# Fitting a helical minibinder to TatA

A long helix offers a binder no deep pocket. On this stretch of the Sec-independent protein translocase protein TatA, from Bacillaceae, leucines, valines, isoleucines and methionines lie among charged side chains. The chemical problem is to cover the nonpolar surface while accommodating the charges beside it.

Target sequence: MESQVLQAVKELLHEVREMRAEMESFKQEMREEIKELHVRIGKLETKVDKLHDKFELHAQKQWQTEADVYRLKKLIGIE

Starting binder: SELEEVLDELAEEMIETIEEFEDFVEIAEEILADMLDYVEKVLKKNGFDEEVQEEALKDVKKAVKQIKKKLKKQLKKPKKRIKKILKKL

Predicted complex (target, then binder):
Amino acid sequence: MESQVLQAVKELLHEVREMRAEMESFKQEMREEIKELHVRIGKLETKVDKLHDKFELHAQKQWQTEADVYRLKKLIGIE
Amino acid sequence: SELEEVLDELAEEMIETIEEFEDFVEIAEEILADMLDYVEKVLKKNGFDEEVQEEALKDVKKAVKQIKKKLKKQLKKPKKRIKKILKKL
Repeated sequence: MESQVLQAVKELLHEVREMRAEMESFKQEMREEIKELHVRIGKLETKVDKLHDKFELHAQKQWQTEADVYRLKKLIGIE
Repeated sequence: SELEEVLDELAEEMIETIEEFEDFVEIAEEILADMLDYVEKVLKKNGFDEEVQEEALKDVKKAVKQIKKKLKKQLKKPKKRIKKILKKL
């Protein structure tokens, strides 16, 4: 009687340990997804910096023609 | 007794499993919130209007929402299994 109960409890402990291993694997998958999102944010920041520099340069030069303004708007995605 | 020792170990493992995963989810959600706040600040600082900001944020917000959904869904699994184990005891 007690030996059968002890064996059943040991099997439950094994089940919990397997579940814990599954949770550790999932945690690693989420760390990787969050790291990938961090990389995507870095790429977005780089694109934003490049657009800002181009826009600021045009503001400083004082535009000479409509064609130059039109080309810059297309480059930065306004038109 | 050996039974008492194994029961104590089982209880400890169940508690630690839930607490460790809840801590992980909390930290992950804080990191995700900080990421969104950072991107919003970068866009605002560079003078883009709200419509452009919303479009640029769209993919990042979608990715954050999907990760949060996975975290929340996965947290339910060990809680359900542990409740089932407790009923067997």

The binder has 89 residues and meets the target with two helices. Each mutant is made from the best design so far and compared with it. All structures and changes in binding described here are computational predictions, not experimental observations.

## L10E/L89N

Binder L10, in the first helix, packs against target L12, L13 and V16, while L89, at the chain's end, also touches target L12. With glutamate and asparagine in their places, the design is far less likely to bind, by the model.

E10 keeps only target L13, and N89 merely grazes target A8. Polar groups probably make poor cover for this nonpolar patch, although the two changes cannot be judged separately. The starting design stays.

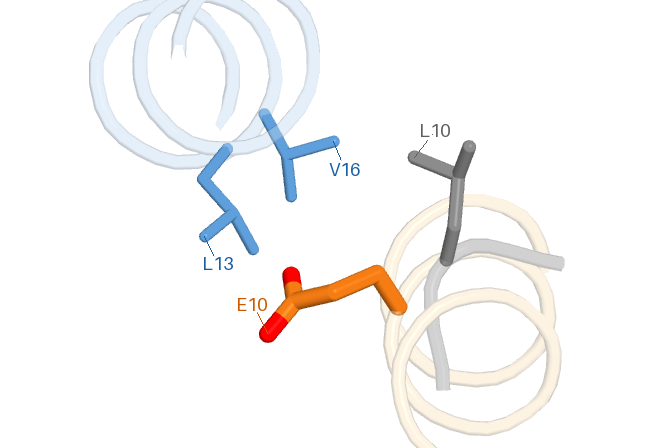
L10E near target L13 and V16, with the old binder overlaid on the new pose; in the close-ups, old side chains are gray, new ones orange and target residues blue. Throughout, dashed lines are the polar contacts of just the one model drawn; the description keeps to bonds found in a majority of the models.

## E2K/F24A

Binder E2 touches target L6 and forms a salt bridge with target K10. Binder F24 lies against target K27, M30 and R31. The model finds the double mutant much less likely to bind.

It yields no reliable pose, so new contacts cannot be described. Reversing a charge beside a lysine and removing a broad aromatic surface are both plausible causes.

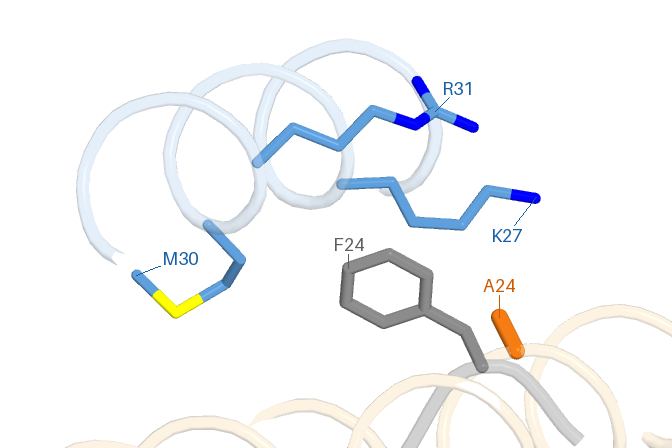
F24A with target K27, M30 and R31.

## T17L/E20D

In the first helix, binder T17 only brushes target V16, M19, R20 and M23. Binder E20 pairs with target R20 but sits near the like charge of target E24. This mutant is more likely to bind, by the model, and becomes the best design so far.

L17 packs against target M19, R20 and M23, plausibly filling space that threonine leaves open. D20 bridges to both target R20 and K27, though E24 remains close. Binder E13 and E16 lose their salt bridges to target R20. The gain belongs to the pair, and both changes are carried forward.

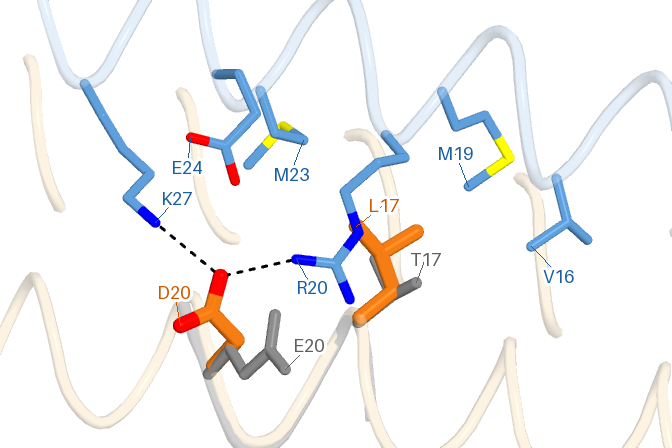
T17L/E20D with target V16, M19, R20, M23, E24 and K27.

## E16V/F21R

Binder E16 makes a hydrogen bond involving the backbone with target R20, and binder F21 rests on target M23, F26 and K27. Changing both makes binding far less likely in the model.

V16 packs on target R20, but R21 retains only M23, and binder D20 loses its bridge to target R20. A flexible, charged arginine is probably a poor substitute for a flat ring here, though E16V may contribute too.

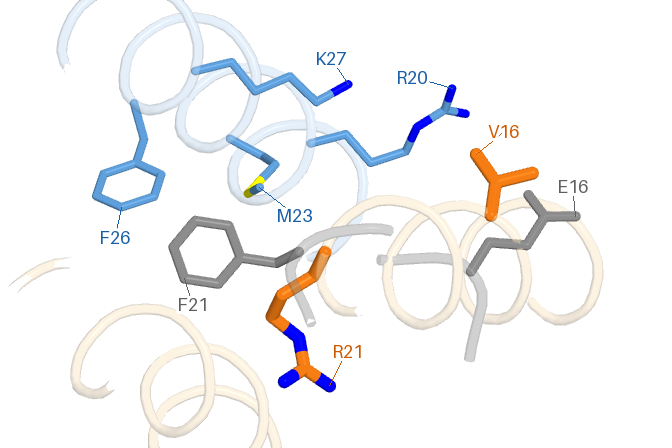
F21R/E16V with target R20, M23, F26 and K27.

## E2Y/E13D

Both glutamates face basic residues: binder E2 pairs with target K10, and binder E13 pairs with target R17 while touching L13. By the model, this mutant is much less likely to bind.

Y2 finds no stable partner, D13 scarcely reaches target R20, and binder L3 and V6 lose their hold on target L6. Aspartate keeps the charge but is one methylene shorter, so reach may matter, as may the charge lost at position 2.

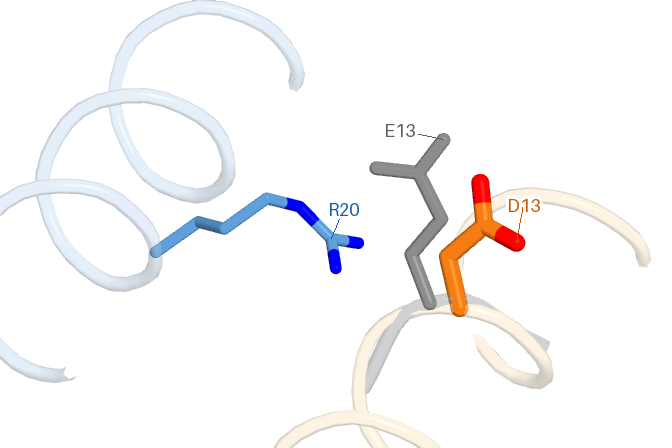
E13D near target R20, with the old binder overlaid on the new pose.

## E2D/Y38V

Here binder E2, the partner of target K10, is shortened. So is binder Y38, which packs on target I41 and E45 and hydrogen-bonds to E45. The resulting design is predicted to be less likely to bind.

D2 loses the salt bridge and hardly touches target L6. V38 still meets target E45, but misses I41 and has no hydroxyl to offer. Either loss could explain the decline.

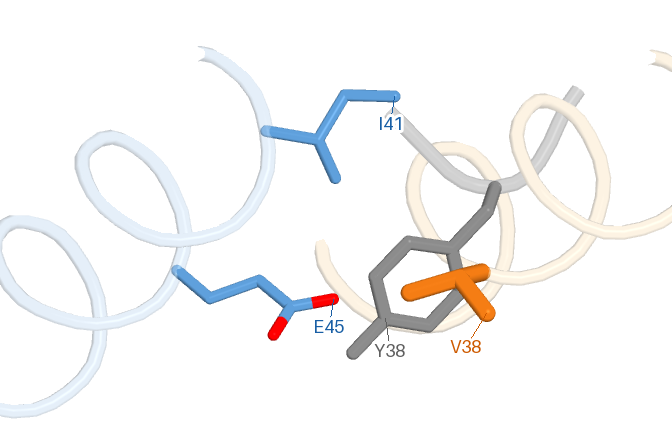
Y38V with target I41 and E45.

## K70F/Q74F

In the second helix, binder K70 lies along target F26 and M30 and forms a salt bridge with E33. Binder Q74 touches target M23 and F26. With phenylalanine at both positions, the model rates the design far less likely to bind.

The rings keep the nonpolar contacts, and F70 adds target E29, but the bridge to E33 is gone, as is some packing by binder F21 and Y38. Lysine may suit this border because its carbon chain covers nonpolar surface while its tip pairs with an acid.

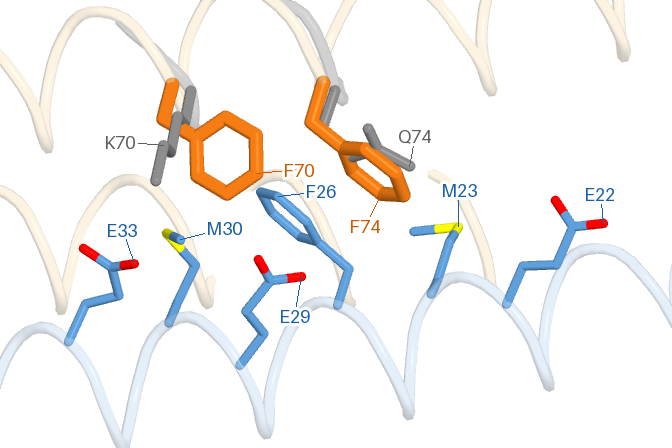
K70F/Q74F with target E22, M23, F26, E29, M30 and E33.

## E9Q/I67W

Binder E9 touches target L13 and pairs with R17, while binder I67 packs against target E33 and I34. Binding is much less likely for this mutant, by the model.

Neutral Q9 keeps the packing but loses the salt bridge. W67 meets target M30 and I34, while binder F21, F24 and V60 each give up some contact. The bulky indole may disturb the fit between the helices, but its effect is mixed with that of the missing charge.

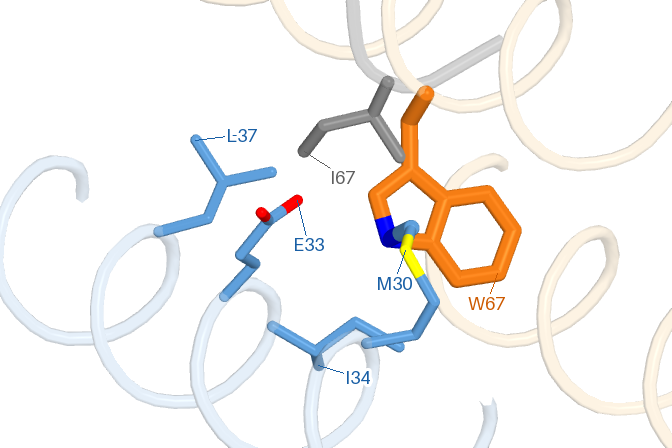
I67W with target M30, E33, I34 and L37.

## V42M/R81Q

Binder V42, late in the first helix, only grazes target V48. Binder R81, in the second, packs on target M19 and forms salt bridges with E15 and E22. The model finds this mutant more likely to bind, so both changes are kept.

The longer M42 reaches target L44 and E45. Q81 stays on target M19 and hydrogen-bonds to E15, while binder K77 takes over the pairing with target E22. Added packing and a replacement salt bridge probably offset the loss of arginine, though neither change is tested alone.

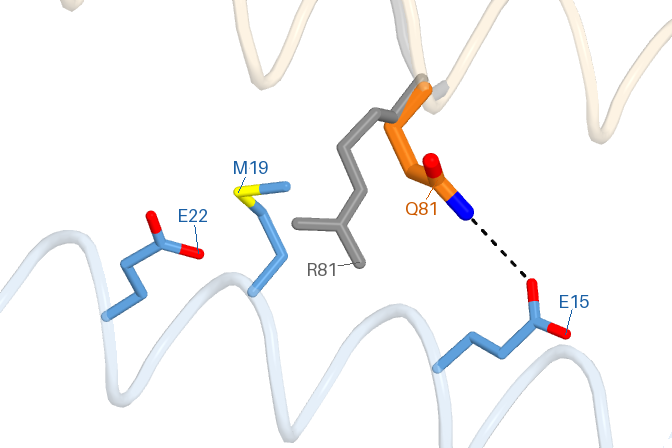
R81Q with target E15, M19 and E22.

## E2K/M14L

Binder E2 still touches target L6 and pairs with K10, and binder M14 rests on target V16. This combination is less likely to bind, according to the model.

L14 preserves the contact with target V16, whereas K2 loses the salt bridge and barely meets target L6. Charge reversal is the more obvious suspect. Every mutant that replaces E2 fares worse, but each also carries a second change.

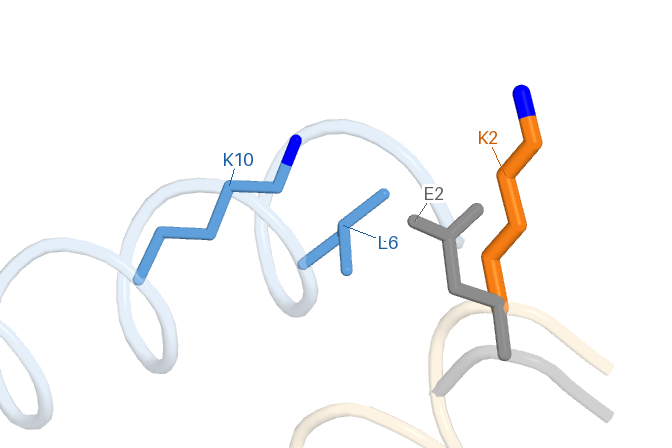
E2K with target L6 and K10.

## V39W/L43Y

Binder V39 packs on target I41, and binder L43 is in faint contact with target V48. Putting aromatics at both positions leaves the design less likely to bind, by the model.

W39 spreads over target I41, L44 and E45, and Y43 packs on V48. However, binder M35, Y38 and M42 lose target I34, I41 and L44, respectively. The large rings seem to gain their contacts at their neighbors' expense.

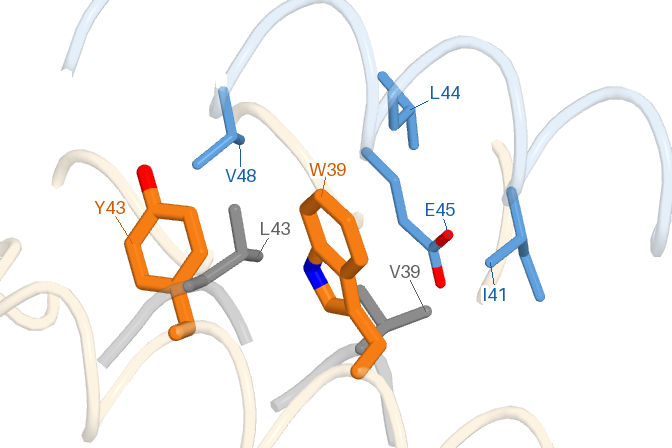
V39W/L43Y with target I41, L44, E45 and V48.

## L17D/F21Y

Binder L17 covers target M19, R20 and M23, and binder F21, one turn along, covers target M23, F26 and K27. The prediction is that this mutant is less likely to bind.

Y21 keeps the same partners. D17 gains a salt bridge to target R20 but leaves both methionines, and the start of the binder loses contact with target L6. As with the earlier threonine, the likely shortfall is nonpolar coverage, although tyrosine's hydroxyl could also carry a cost.

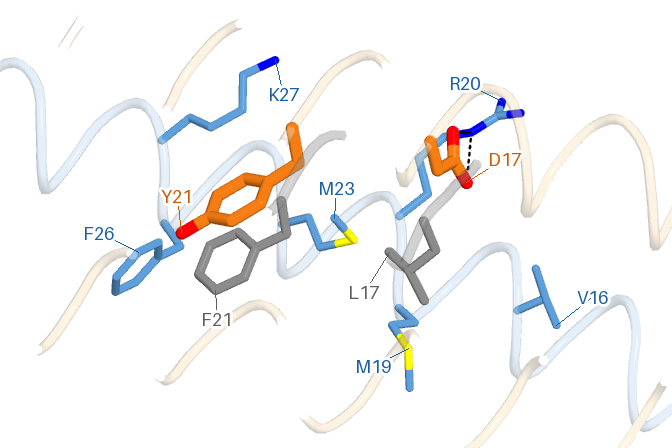
F21Y/L17D with target V16, M19, R20, M23, F26 and K27.

## L3V/I67E

Binder L3 packs on target V5 and L6, and binder I67 on target E33 and I34. By the model, these changes make binding less likely.

V3 keeps target L6 but trades V5 for target E2. Binder E67 leaves target I34, touches M30 and E33, and places its negative charge beside that of E33. Repulsion is a reasonable explanation. Together with the tryptophan mutant, this suggests that position 67 prefers a moderate, uncharged side chain, though both tests include another change.

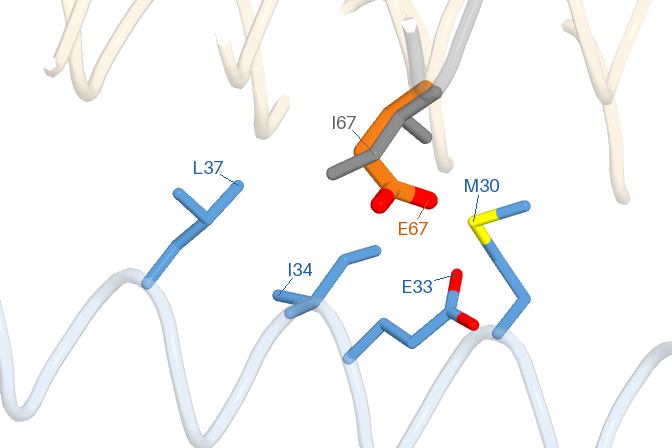
I67E with target M30, E33, I34 and L37.

## L32D

Binder L32, in the first helix, makes only glancing contact with target I34 and L37. Aspartate here makes the design far less likely to bind, by the model.

No trustworthy pose emerges, and such light contacts do not explain so large an effect. Leucine may support the binder's own fold, or aspartate, a poor helix former, may be hard to accommodate near nonpolar surface.

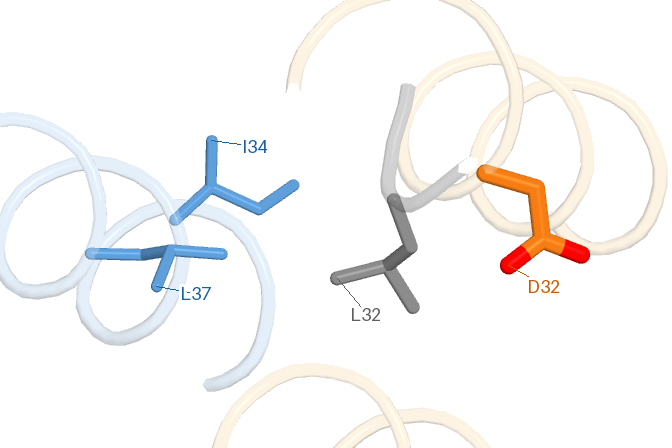
L32D with target I34 and L37.

## M35W/V60M

Binder M35 packs on target I34, L37, H38 and I41, and binder V60 meets target I41 from the second helix. With both enlarged, the design is about as likely to bind as before, by the model.

W35 keeps methionine's partners and M60 adds target L37, but binder A63 loses that same L37 and binder I67 loses target I34. The gains and losses apparently cancel, and the best design so far stays.

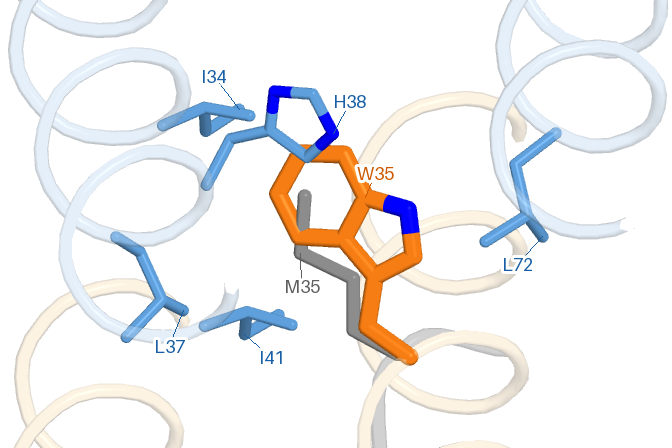
M35W with target I34, L37, H38, I41 and L72, with the old binder overlaid on the new pose.

## P78I

Binder P78 sits within the second helix and touches target M23. The model finds the isoleucine mutant more likely to bind, and the change is carried forward.

I78 has the same partner, and contacts elsewhere show both gains and losses, so they offer no clear explanation. Proline lacks the amide hydrogen needed for regular helical bonding. Replacing it may steady the helix while keeping a nonpolar group against target M23.

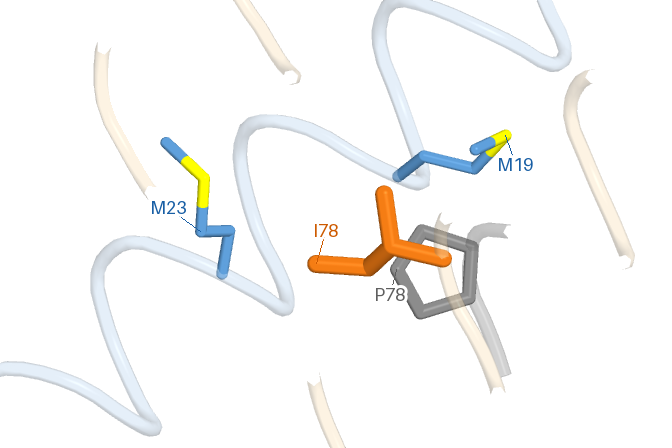
P78I with target M19 and M23.

## L10V

Binder L10 packs against target L12, L13 and V16. Shortening it to valine leaves the design about equally likely to bind in the model, and leucine is retained.

V10 keeps only target L13, just as glutamate did. The lost contacts alone therefore seem insufficient to explain the large decline with L10E/L89N, which more likely reflects the added charge, the change at position 89, or both.

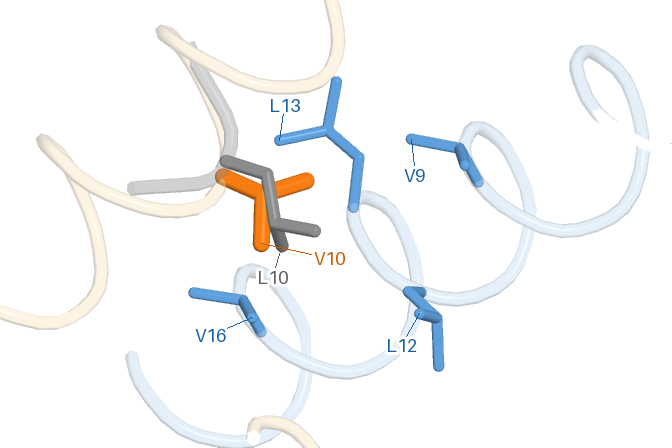
L10V with target V9, L12, L13 and V16.

## The final design

The best design overall carries T17L/E20D/V42M/P78I/R81Q. By the model, it is far more likely to bind than the starting design, and its interface is predicted with confidence.

Final binder: SELEEVLDELAEEMIELIEDFEDFVEIAEEILADMLDYVEKMLKKNGFDEEVQEEALKDVKKAVKQIKKKLKKQLKKIKKQIKKILKKL

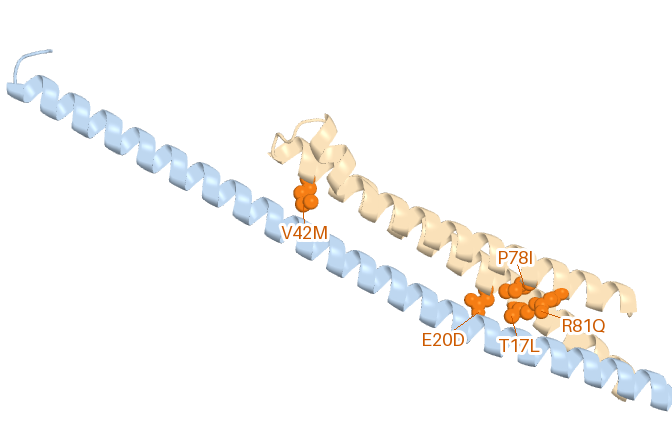
The final complex, with the target in pale blue, the binder in pale orange and side chains that differ from the start as orange spheres.

## What this target wants from a binder

The predictions favor a long, continuous nonpolar face. At its center, binder L17, F21 and F24 cover target M19, M23, F26 and M30, joined from the second helix by L71 and I78. Binder L3, V6, L10 and L89 cover the stretch from target V5 to V16, with valine also tolerated at position 10. Binder M35, Y38, V39, M42, V60 and I67 cover the stretch from target I34 to L44.

Along the edges, the favored design places acids at binder positions 2, 9, 13 and 20, facing target K10, R17, R20 and K27. Lysines at 70 and 77 face target E33 and E22, and the hydroxyl of binder Y38 reaches target E45. Since most changes come in pairs, these individual preferences remain inferences.

The predictions weigh against charges at binder positions 10, 17, 21 and 67, aspartate at the lightly contacting position 32, and proline at 78. They also discourage shortening or neutralizing the acids at 2, 9 and 13, and adding large rings that displace neighboring contacts. They favor side chains just large enough to meet the nonpolar surface, with complementary charges along its border.